A nanobody against a BrnT family toxin: residue edits at the binding loops

The target is a BrnT family toxin, a bacterial protein, and the binder is a nanobody.

Target sequence: MEIFEGIDGFQWDVSNIEKNHLKHDVLSSECEEIFFNNPLLVFEDIKHSHHEARYYVLGKTNNNRSLFVVFAVRNKLIRVISARDMSKKERSIYETEAKKNTDV

Starting nanobody sequence: QVQLVESGGGLVQAGGSLRLSCAASGSVSSINNMGWYRQAPGKQRDFLAVIRRSGLRSYADSVKGRFTISRDNAKNTAYLQMNSLKVEDTAVYYCAAYRRTVGIADYWGQGTQVTVSS

Predicted structure:
């Protein structure tokens, strides 16, 4: 199932563009980068998907920073809701699942 | 191996437009992302845009709104539409392709010169 099919880019506005930078030292550019680096682990957030689908992702920036990002898709654009560094547990999950993918 | 060949560069007046193409050949099934960079004399190579096989794309802030990346997966070709060109856009433009998607591009083209005159 290809969740990026039909998705053209990213949506940023005043409500989300600086939020993750100020709170977690994560730039909007870093959030975008992880969607272009493999492996990228994508999960649907079923608990919060009542009105619109929400997803969380584990991925790497171009400088190998490990991020946890929550996003929704609106009008064919990814809207980042929150972004932070991975927790220790999340990094462990990421490394374990990355090793199962031999297509690297 | 993958070979990338850029075309479409040239001389254009400020305010004008150019469309660059990058045709990939060889082991093209291994390519996921394709991208565009540029390098002006005496400067480092700058990221401009990247596009996934799915069509998801991202741009450097300096070109957002003026440049559009696209691709035709059947032709293994990426495009960069450059509008509202400025003298500061003068550079050699490079196509990049990514097989492994952590960090650095795996393949580069030879570059095509774009010169914007006022």
């Amino acid at each position: 199932m290809e969740i990026f099919e039909g998705i053209d880019g990213f949506q940023w506005d005043v409500s989300n563009i600086e939020k993750n930078h100020l709170k977690h030292d994560v730039l909007s550019s870093e959030c975008e980068e992880i969607f272009f680096n493999n492996p990228l682990l994508v999960f649907e957030d079923i608990k919060h998907s009542h009105h619109e689908a929400r997803y969380y992702v584990l991925g790497k920036t171009n400088n190998n920073r490990s991020l946890f990002v929550v996003f929704a898709v609106r009008n064919k654009l990814i809207r980042v809701i929150s972004a932070r560094d991975m927790s220790k547990k999340e990094r462990s999950i990421y490394e374990t699942e990355a090793k199962k993918n031999t297509d690297v | 191996q993958v070979q990338l060949v850029e075309s479409g560069g040239g001389l254009v007046q400020a305010g004008g437009s150019l469309r660059l193409s990058c045709a990939a050949s060889g082991s093209v099934s291994s390519i996921n992302n394709m991208g565009w960079y540029r390098q002006a004399p005496g400067k480092q190579r700058d990221f401009l845009a990247v596009i996934r096989r799915s069509g998801l794309r991202s741009y450097a802030d300096s070109v957002k709104g003026r440049f559009t990346i696209s691709r035709d997966n059947a032709k293994n070709t990426a495009y960069l539409q450059m509008n509202s060109l400025k003298v500061e856009d003068t550079a050699v433009y490079y196509c990049a392709a990514y097989r492994r998607t952590v960090g650095i591009a795996d393949y580069w083209g030879q570059g095509t010169q774009v010169t914007v005159s006022s």

Every structure described here was modelled, and every verdict on binding was computed from the interfaces of those models; nothing was measured. Residues are numbered sequentially along each chain as shown.

Round 1 made four edits to the starting nanobody: L56F, R57H and S58N in CDR2, and V102I in CDR3. Leu56 lay against the target's Phe4, Gly9, Phe10, Phe36 and Ile78, and its backbone was hydrogen-bonded to that of Ile7. Arg57 paired with Asp8 through both its backbone and its charge. Ser58 hydrogen-bonded to Glu32 and touched Phe36, while Val102 rested on Asn38. The modelled interaction became much weaker, and the starting design remained the incumbent. The model no longer settled on a trustworthy placement, so there were no new contacts to read. A bulkier ring at 56 and a weaker positive charge at 57 may both have hurt, but the four edits cannot be separated.

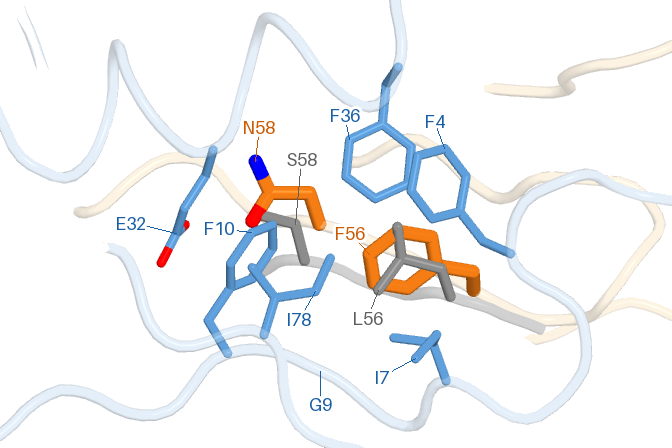
L56F and S58N near the target's Phe4, Ile7, Gly9, Phe10, Glu32, Phe36 and Ile78, with the old side chains in gray, the new ones in orange and the target's residues in blue. Only one of the repeated predictions is pictured each time, with dashes for its possible hydrogen bonds; only those that persist from model to model count as bonds in the text.

Round 2 made one edit to the incumbent, S58Y. The small Ser58 of CDR2 held a hydrogen bond to the target's Glu32 and touched Phe36. Tyrosine keeps a hydroxyl group but adds a large aromatic ring. The edit was predicted to destabilize the complex severely, and the incumbent stood. No reliable arrangement of the two proteins emerged, so the fate of the Glu32 contact is unknown. One possible reason is that a stiff ring was hard to accommodate at this spot.

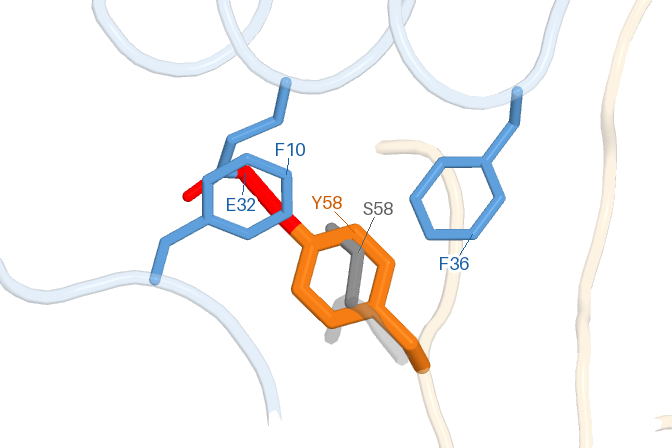
S58Y beside the target's Phe10, Glu32 and Phe36.

Round 3 tried L56M. Leu56 was the most widely connected CDR2 side chain, reaching Phe4, Gly9, Phe10, Phe36 and Ile78 of the target, with a backbone hydrogen bond to Ile7. Methionine is also hydrophobic, but it is longer and unbranched. The computed binding fell sharply, and the incumbent was kept. The nanobody docked differently in the new model, with Met56 touching the target's Asp8 and Leu77 instead. Since both side chains are hydrophobic, the shape of leucine probably mattered as well as its greasiness.

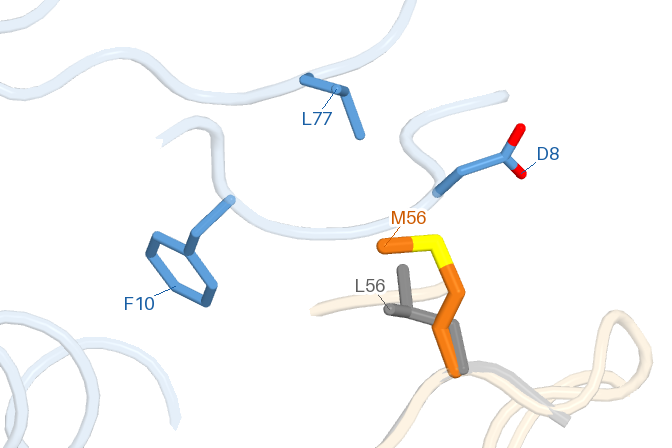
L56M near the target's Asp8, Phe10 and Leu77, with the old binder laid onto the new pose.

Round 4 returned to the same position with L56V. Against the same set of Leu56 contacts, valine offered a branched hydrophobic side chain that was one carbon shorter. This, too, was predicted to destabilize the complex by a large margin, leaving the incumbent in place. The model gave no dependable pose from which to read the contacts of Val56. The shorter side chain may have filled the space among the target's phenylalanines less well.

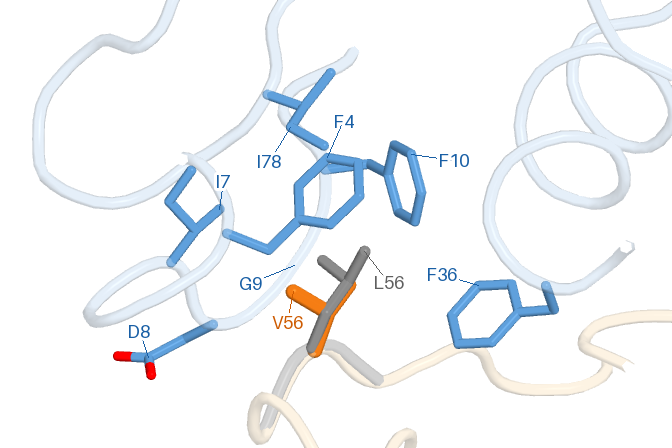
L56V laid onto the earlier design's pose, near the target's Phe4, Ile7, Asp8, Gly9, Phe10, Phe36 and Ile78.

Round 5 combined I51V, G55D and R57A in CDR2 with T101V in CDR3. Ile51 made only marginal contact with the target's Phe36, Gly55 with Ile7 and Asp8, and Thr101 with Asn38. Arg57 was the well-connected member of the group, bound to Asp8 by backbone hydrogen bonding and a salt bridge. The modelled interaction weakened greatly, and the incumbent was retained. Once more the prediction failed to fix the nanobody in one credible place. Two of the edits made the charge near acidic Asp8 less favorable, one by removing a positive side chain and the other by adding a negative one. That is a plausible cause, though the round does not isolate it.

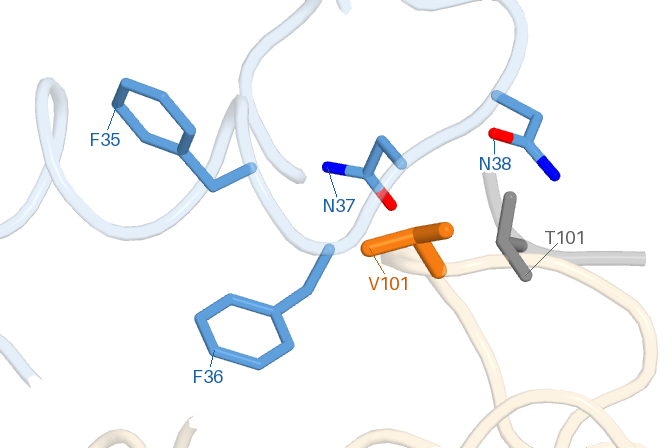
T101V laid onto the earlier design's pose, near the target's Phe35, Phe36, Asn37 and Asn38.

Round 6 moved to CDR1 with N33L. The side chain of Asn33 hydrogen-bonded to the backbone of the target's Phe36. Leucine is similar in size but has no polar group. The complex was predicted to be strongly destabilized, so the incumbent did not change. In a changed pose, Leu33 lay against Phe36, but the hydrogen bond was gone. Hydrophobic contact apparently could not make up for the lost polar one.

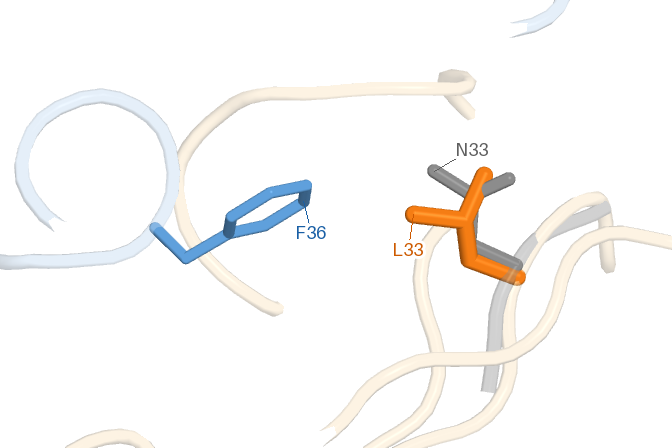
N33L beside the target's Phe36, with the old binder laid onto the new pose.

Round 7 tested S58L. Ser58 still had its hydrogen bond to the target's Glu32 and its contact with Phe36, and leucine would exchange that polarity for hydrophobic bulk. The modelled interaction grew weaker, though less drastically than in the earlier rounds, and the incumbent stayed. Leu58 covered Phe10, Glu32 and Phe36, and Val102 of the nanobody gained contact with the target's Asn62. The contact area had broadened, yet a nonpolar side chain cannot answer the charge of Glu32, which may be why the exchange did not pay.

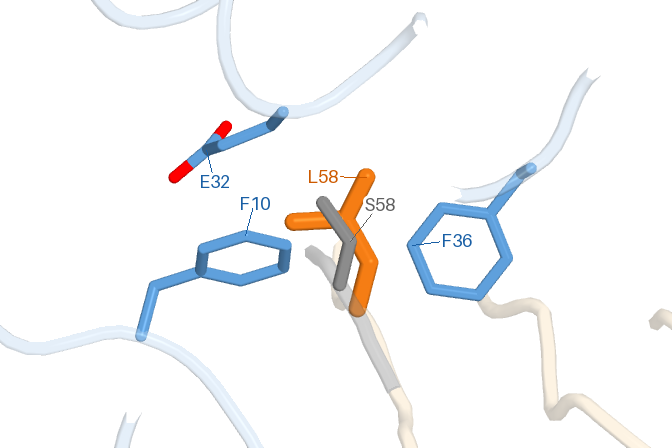
S58L beside the target's Phe10, Glu32 and Phe36.

Round 8 tried S58R at the same position, replacing the short serine, with its Glu32 hydrogen bond and Phe36 contact, by a long, flexible, positively charged side chain. The modelled interaction became stronger, and the nanobody carrying S58R became the new incumbent. Arg58 formed a salt bridge with the target's Glu32 and also touched Phe10, Glu33 and Phe36. Opposite charges offer a simple explanation: arginine could pair with the acidic residue while the rest of its chain lay along the aromatic ones.

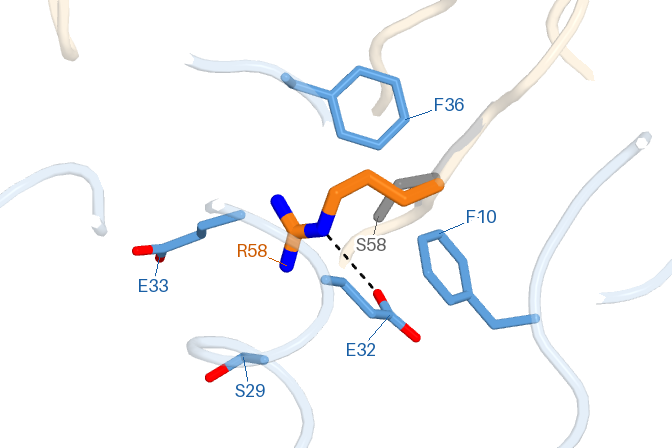
S58R among the target's Phe10, Ser29, Glu32, Glu33 and Phe36.

Round 9 added V28T in CDR1 and V50I in CDR2 to the incumbent. Val28 had no lasting contact with the target, whereas Val50 rested on Phe36. Together the edits were predicted to stabilize the complex, and both were carried forward. Thr28 still had no steady contact, and Ile50 kept its place against Phe36, while Leu56 lost a contact with Ile7. Isoleucine's slightly larger hydrophobic surface may have suited the phenylalanine better, but the pair was not tested separately.

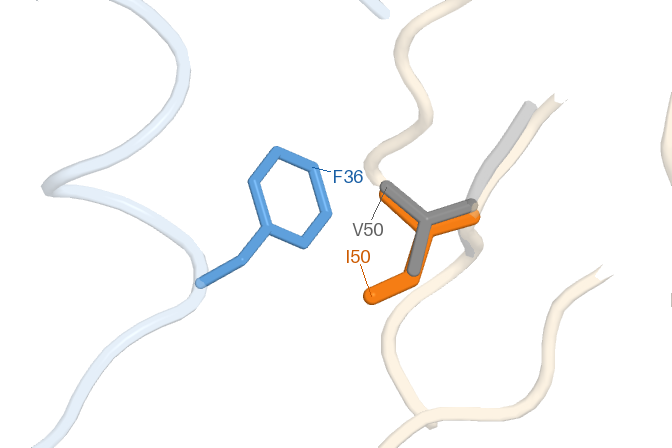
V50I against the target's Phe36.

Round 10 paired I50F with R57M. Ile50 lay on the target's Phe36. Arg57 was joined to Asp8 in three ways: between the two backbones, from its side chain to the Asp8 backbone, and by a salt bridge. The computed binding dropped steeply, and the incumbent held. The model offered no convincing pose. Methionine cannot replace arginine's charge beside Asp8, and phenylalanine is bulkier than isoleucine; either change could be responsible.

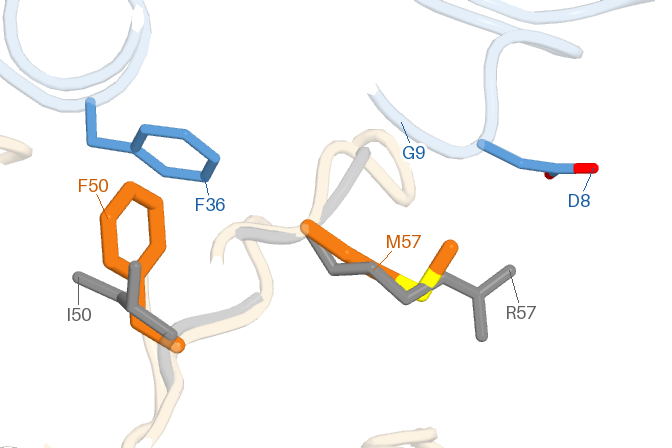
R57M and I50F laid onto the earlier design's pose, near the target's Asp8, Gly9 and Phe36.

Round 11 made four edits: S54E and Y59F in CDR2, V102G and G103A in CDR3. Ser54 touched the target's Glu2 and Phe4, Tyr59 only grazed Glu32, Val102 lay on Asn37, and Gly103 came just within reach of Asn37. The modelled interaction strengthened, and all four edits passed into a new incumbent. Glu54 hydrogen-bonded through its side chain to the backbone of Met1 and touched Phe4 and Glu5. The backbone of Gly102 bonded with Phe36 and Asn37, and Ala103 met Asn62. Phe59 had no lasting contact. There were losses as well: Arg52 gave up a salt bridge with Glu2, Arg57 its salt bridge with Asp8, and Leu56 its contact with Phe4. The new hydrogen bonds may have outweighed these, but no single edit can claim the gain.

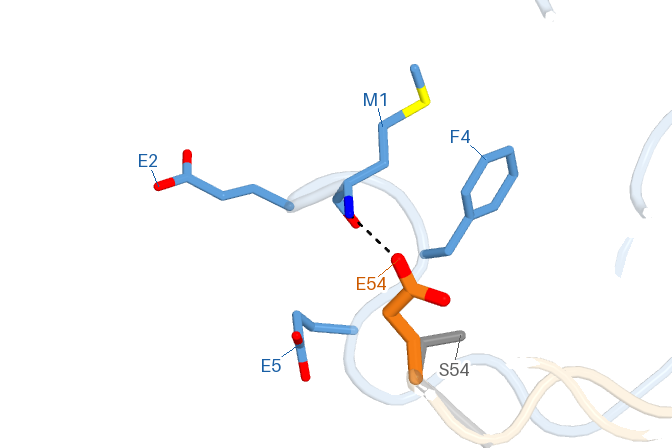
S54E near the target's Met1, Glu2, Phe4 and Glu5.

Round 12 tried G55S. Gly55, in CDR2, made only slight contact with the target's Ile7 and Asp8, and serine would add a small polar side chain. The complex was predicted to be destabilized, and the incumbent remained. Ser55 nevertheless hydrogen-bonded to Asp8 and to the backbone of Ile7. The contacts alone do not explain the decline; a cost to the loop from replacing flexible glycine is one possibility.

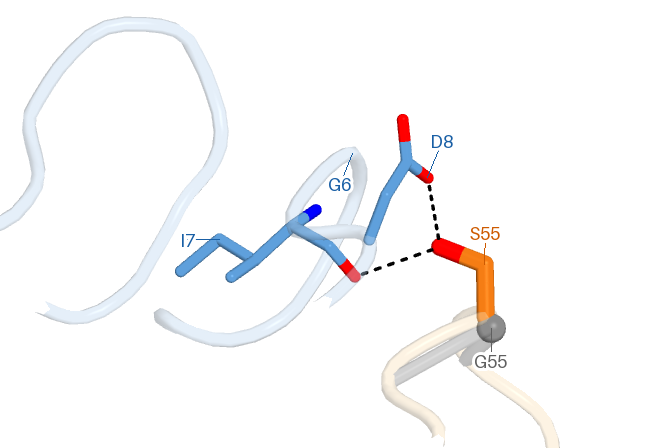
G55S near the target's Gly6, Ile7 and Asp8.

Round 13 combined N33W with R52S. Asn33 hydrogen-bonded to the backbone of Phe36 on the target, and Arg52 did the same to the backbone of Phe35 while lying against Phe4 and Phe36. The predicted loss of binding was large, and the incumbent was unchanged. No believable pose was found. Tryptophan is far larger than asparagine and serine far shorter than arginine, so either position may have been poorly filled.

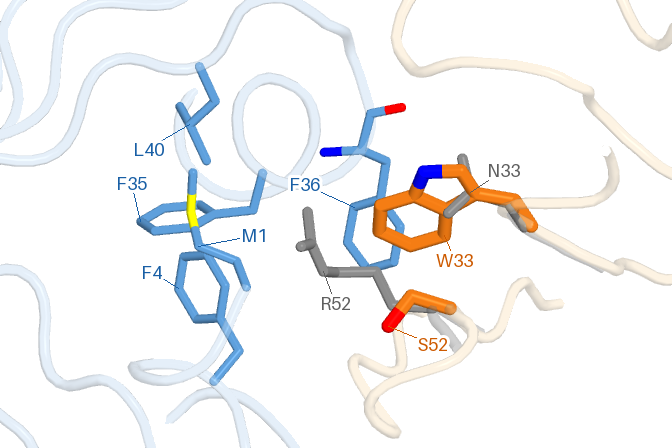
R52S and N33W laid onto the earlier design's pose, near the target's Met1, Phe4, Phe35, Phe36 and Leu40.

Round 14 joined N33Y to R100S in CDR3. Asn33 still held the Phe36 backbone, and Arg100 bonded to the target's Asn38 through its own backbone. The modelled interaction weakened, and the incumbent kept its place. Tyr33 touched Phe36 and hydrogen-bonded to Asn38, while Ser100 kept only part of the backbone bonding to Asn38. The new polar contact may not have compensated for losing the bond to the Phe36 backbone, although the two edits were not separated.

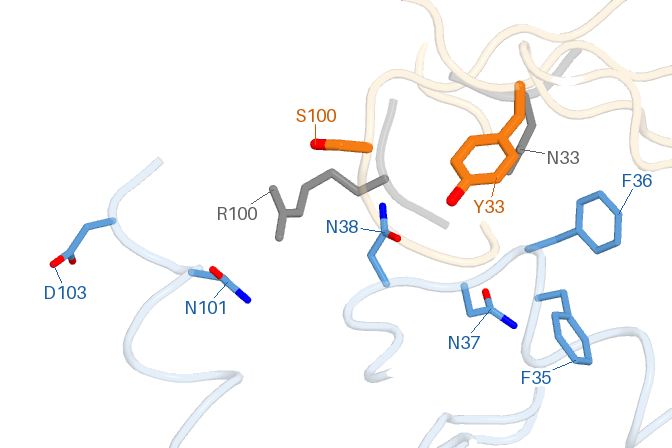
R100S and N33Y near the target's Phe35, Phe36, Asn37, Asn38, Asn101 and Asp103.

Round 15 tried E54N. Glu54 hydrogen-bonded to the backbone of the target's Met1 and touched Phe4 and Glu5. Asparagine is shorter and uncharged. The complex was predicted to be strongly destabilized, and the incumbent stood. Asn54 kept only Phe4, and neighboring Arg57 lost its hydrogen bonds with Asp8. The shorter side chain probably could not maintain the link to Met1.

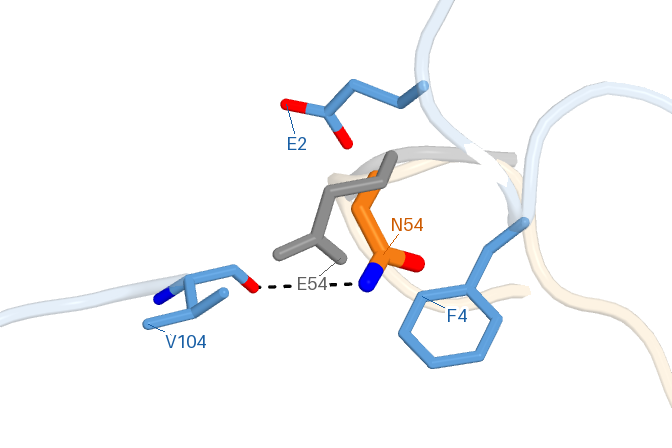
E54N near the target's Glu2, Phe4 and Val104, with the old binder laid onto the new pose.

Round 16 made the closer substitution E54Q, which nearly preserves the length of Glu54 but removes its negative charge. Here too the modelled interaction weakened greatly, and the incumbent survived. Gln54 touched Phe4 but lost the Met1 bond, and the backbone hydrogen bonds of Leu56 to Ile7 and Arg57 to Asp8 disappeared. A few new contacts from Asn33, Leu56 and Arg57 did not compensate. Since length was almost unchanged, the charge itself seems to have mattered.

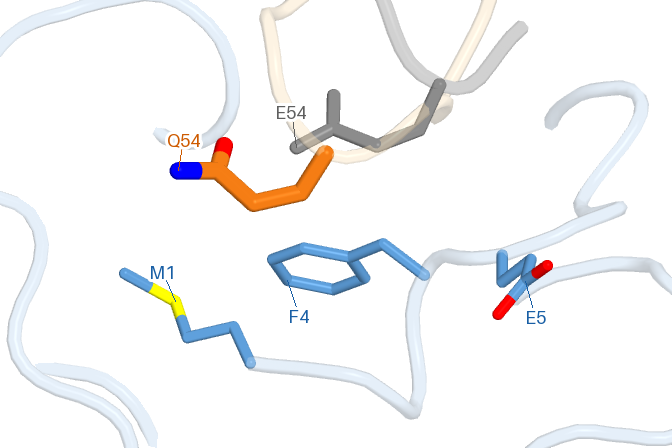
E54Q near the target's Met1, Phe4 and Glu5.

Round 17 paired I51R with R52S, in effect moving the arginine back by one position. Ile51 barely met the target's Phe36, while Arg52 held the Phe35 backbone and lay on Phe4 and Phe36. The edits were predicted to destabilize the complex, and the incumbent was kept. Arg51 formed salt bridges with Glu2 and Glu5, and Asn32 gained a hydrogen bond to the Phe36 backbone. But the pose shifted, Ser52 touched only Phe36, and Glu54 and Leu56 lost their hydrogen bonds to Met1 and Ile7. The new charge pairs apparently did not repay those losses.

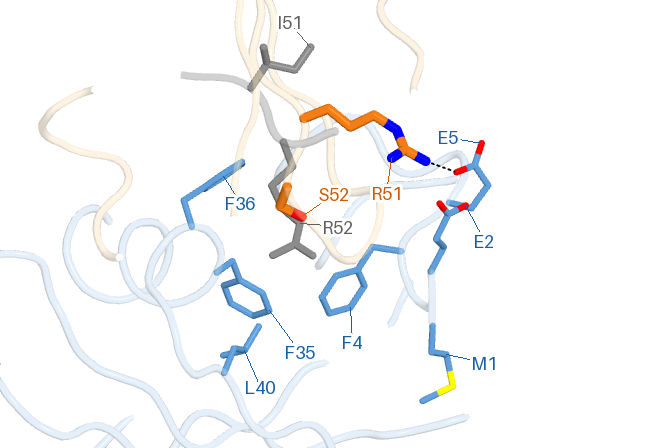
R52S and I51R near the target's Met1, Glu2, Phe4, Glu5, Phe35, Phe36 and Leu40.

Round 18 tried I50N, putting a polar side chain where Ile50 lay against the target's Phe36. The modelled interaction weakened, and the incumbent was not replaced. Asn50 still touched Phe36, and Arg57 even regained its salt bridge with Asp8. A polar group is probably a poorer partner for the aromatic ring than a hydrophobic one.

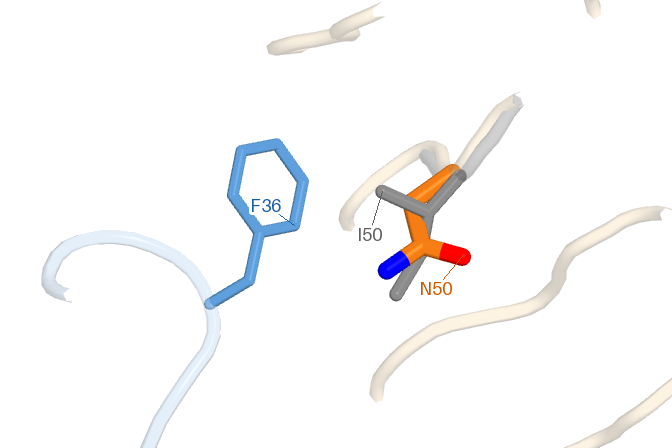
I50N against the target's Phe36.

The best design overall was therefore the one from round 11, carrying V28T, V50I, S54E, S58R, Y59F, V102G and G103A. Its interaction was predicted to be far stronger than that of the starting nanobody.

Final nanobody sequence: QVQLVESGGGLVQAGGSLRLSCAASGSTSSINNMGWYRQAPGKQRDFLAIIRREGLRRFADSVKGRFTISRDNAKNTAYLQMNSLKVEDTAVYYCAAYRRTGAIADYWGQGTQVTVSS

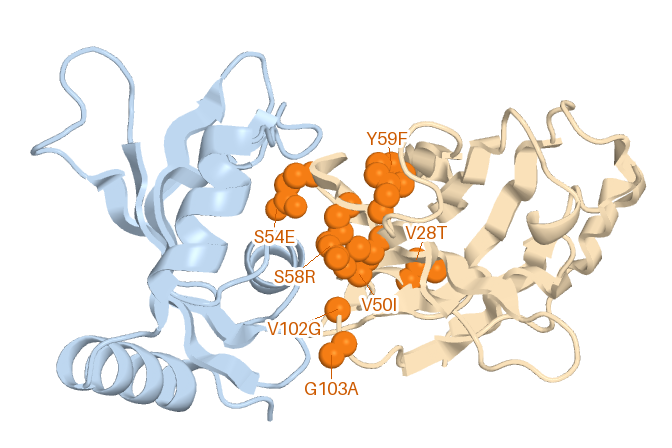
The whole final complex, with the target in pale blue, the binder in pale orange and the side chains that differ from the start as orange spheres.

What this target wants, as far as the predictions show, is a CDR2 that meets its phenylalanines with hydrophobic side chains and its acidic residues with positive charge. Position 56 carries much of the interface and favors leucine: methionine and valine each failed badly alone, and phenylalanine failed in a group. Position 50, against Phe36, favors an aliphatic side chain; asparagine was worse, and phenylalanine fared badly alongside another edit. Position 58 favors arginine, which can pair with Glu32, over serine, leucine or tyrosine.

Position 54 favors glutamate, bonded to the Met1 backbone, and both asparagine and glutamine were costly there. Position 55 is best left as glycine. Arginine looks worth keeping at 52 and 57, though every replacement there came with other edits. The salt bridge from Arg57 to Asp8 does not seem decisive, since the best design lacks it. In CDR1, Asn33 should keep its bond to the Phe36 backbone: leucine was clearly harmful, while tyrosine and tryptophan were tried only in company. CDR3 contributes largely through backbone hydrogen bonds to Phe36, Asn37 and Asn38, and glycine at 102 with alanine at 103 belonged to a favorable group.

The main things to avoid are polar side chains facing Phe36 from position 50, loss of positive charge near the acidic residues, and reshaping of Leu56. New contacts are not enough in themselves: several edits gained hydrogen bonds or salt bridges and were still predicted to bind less well.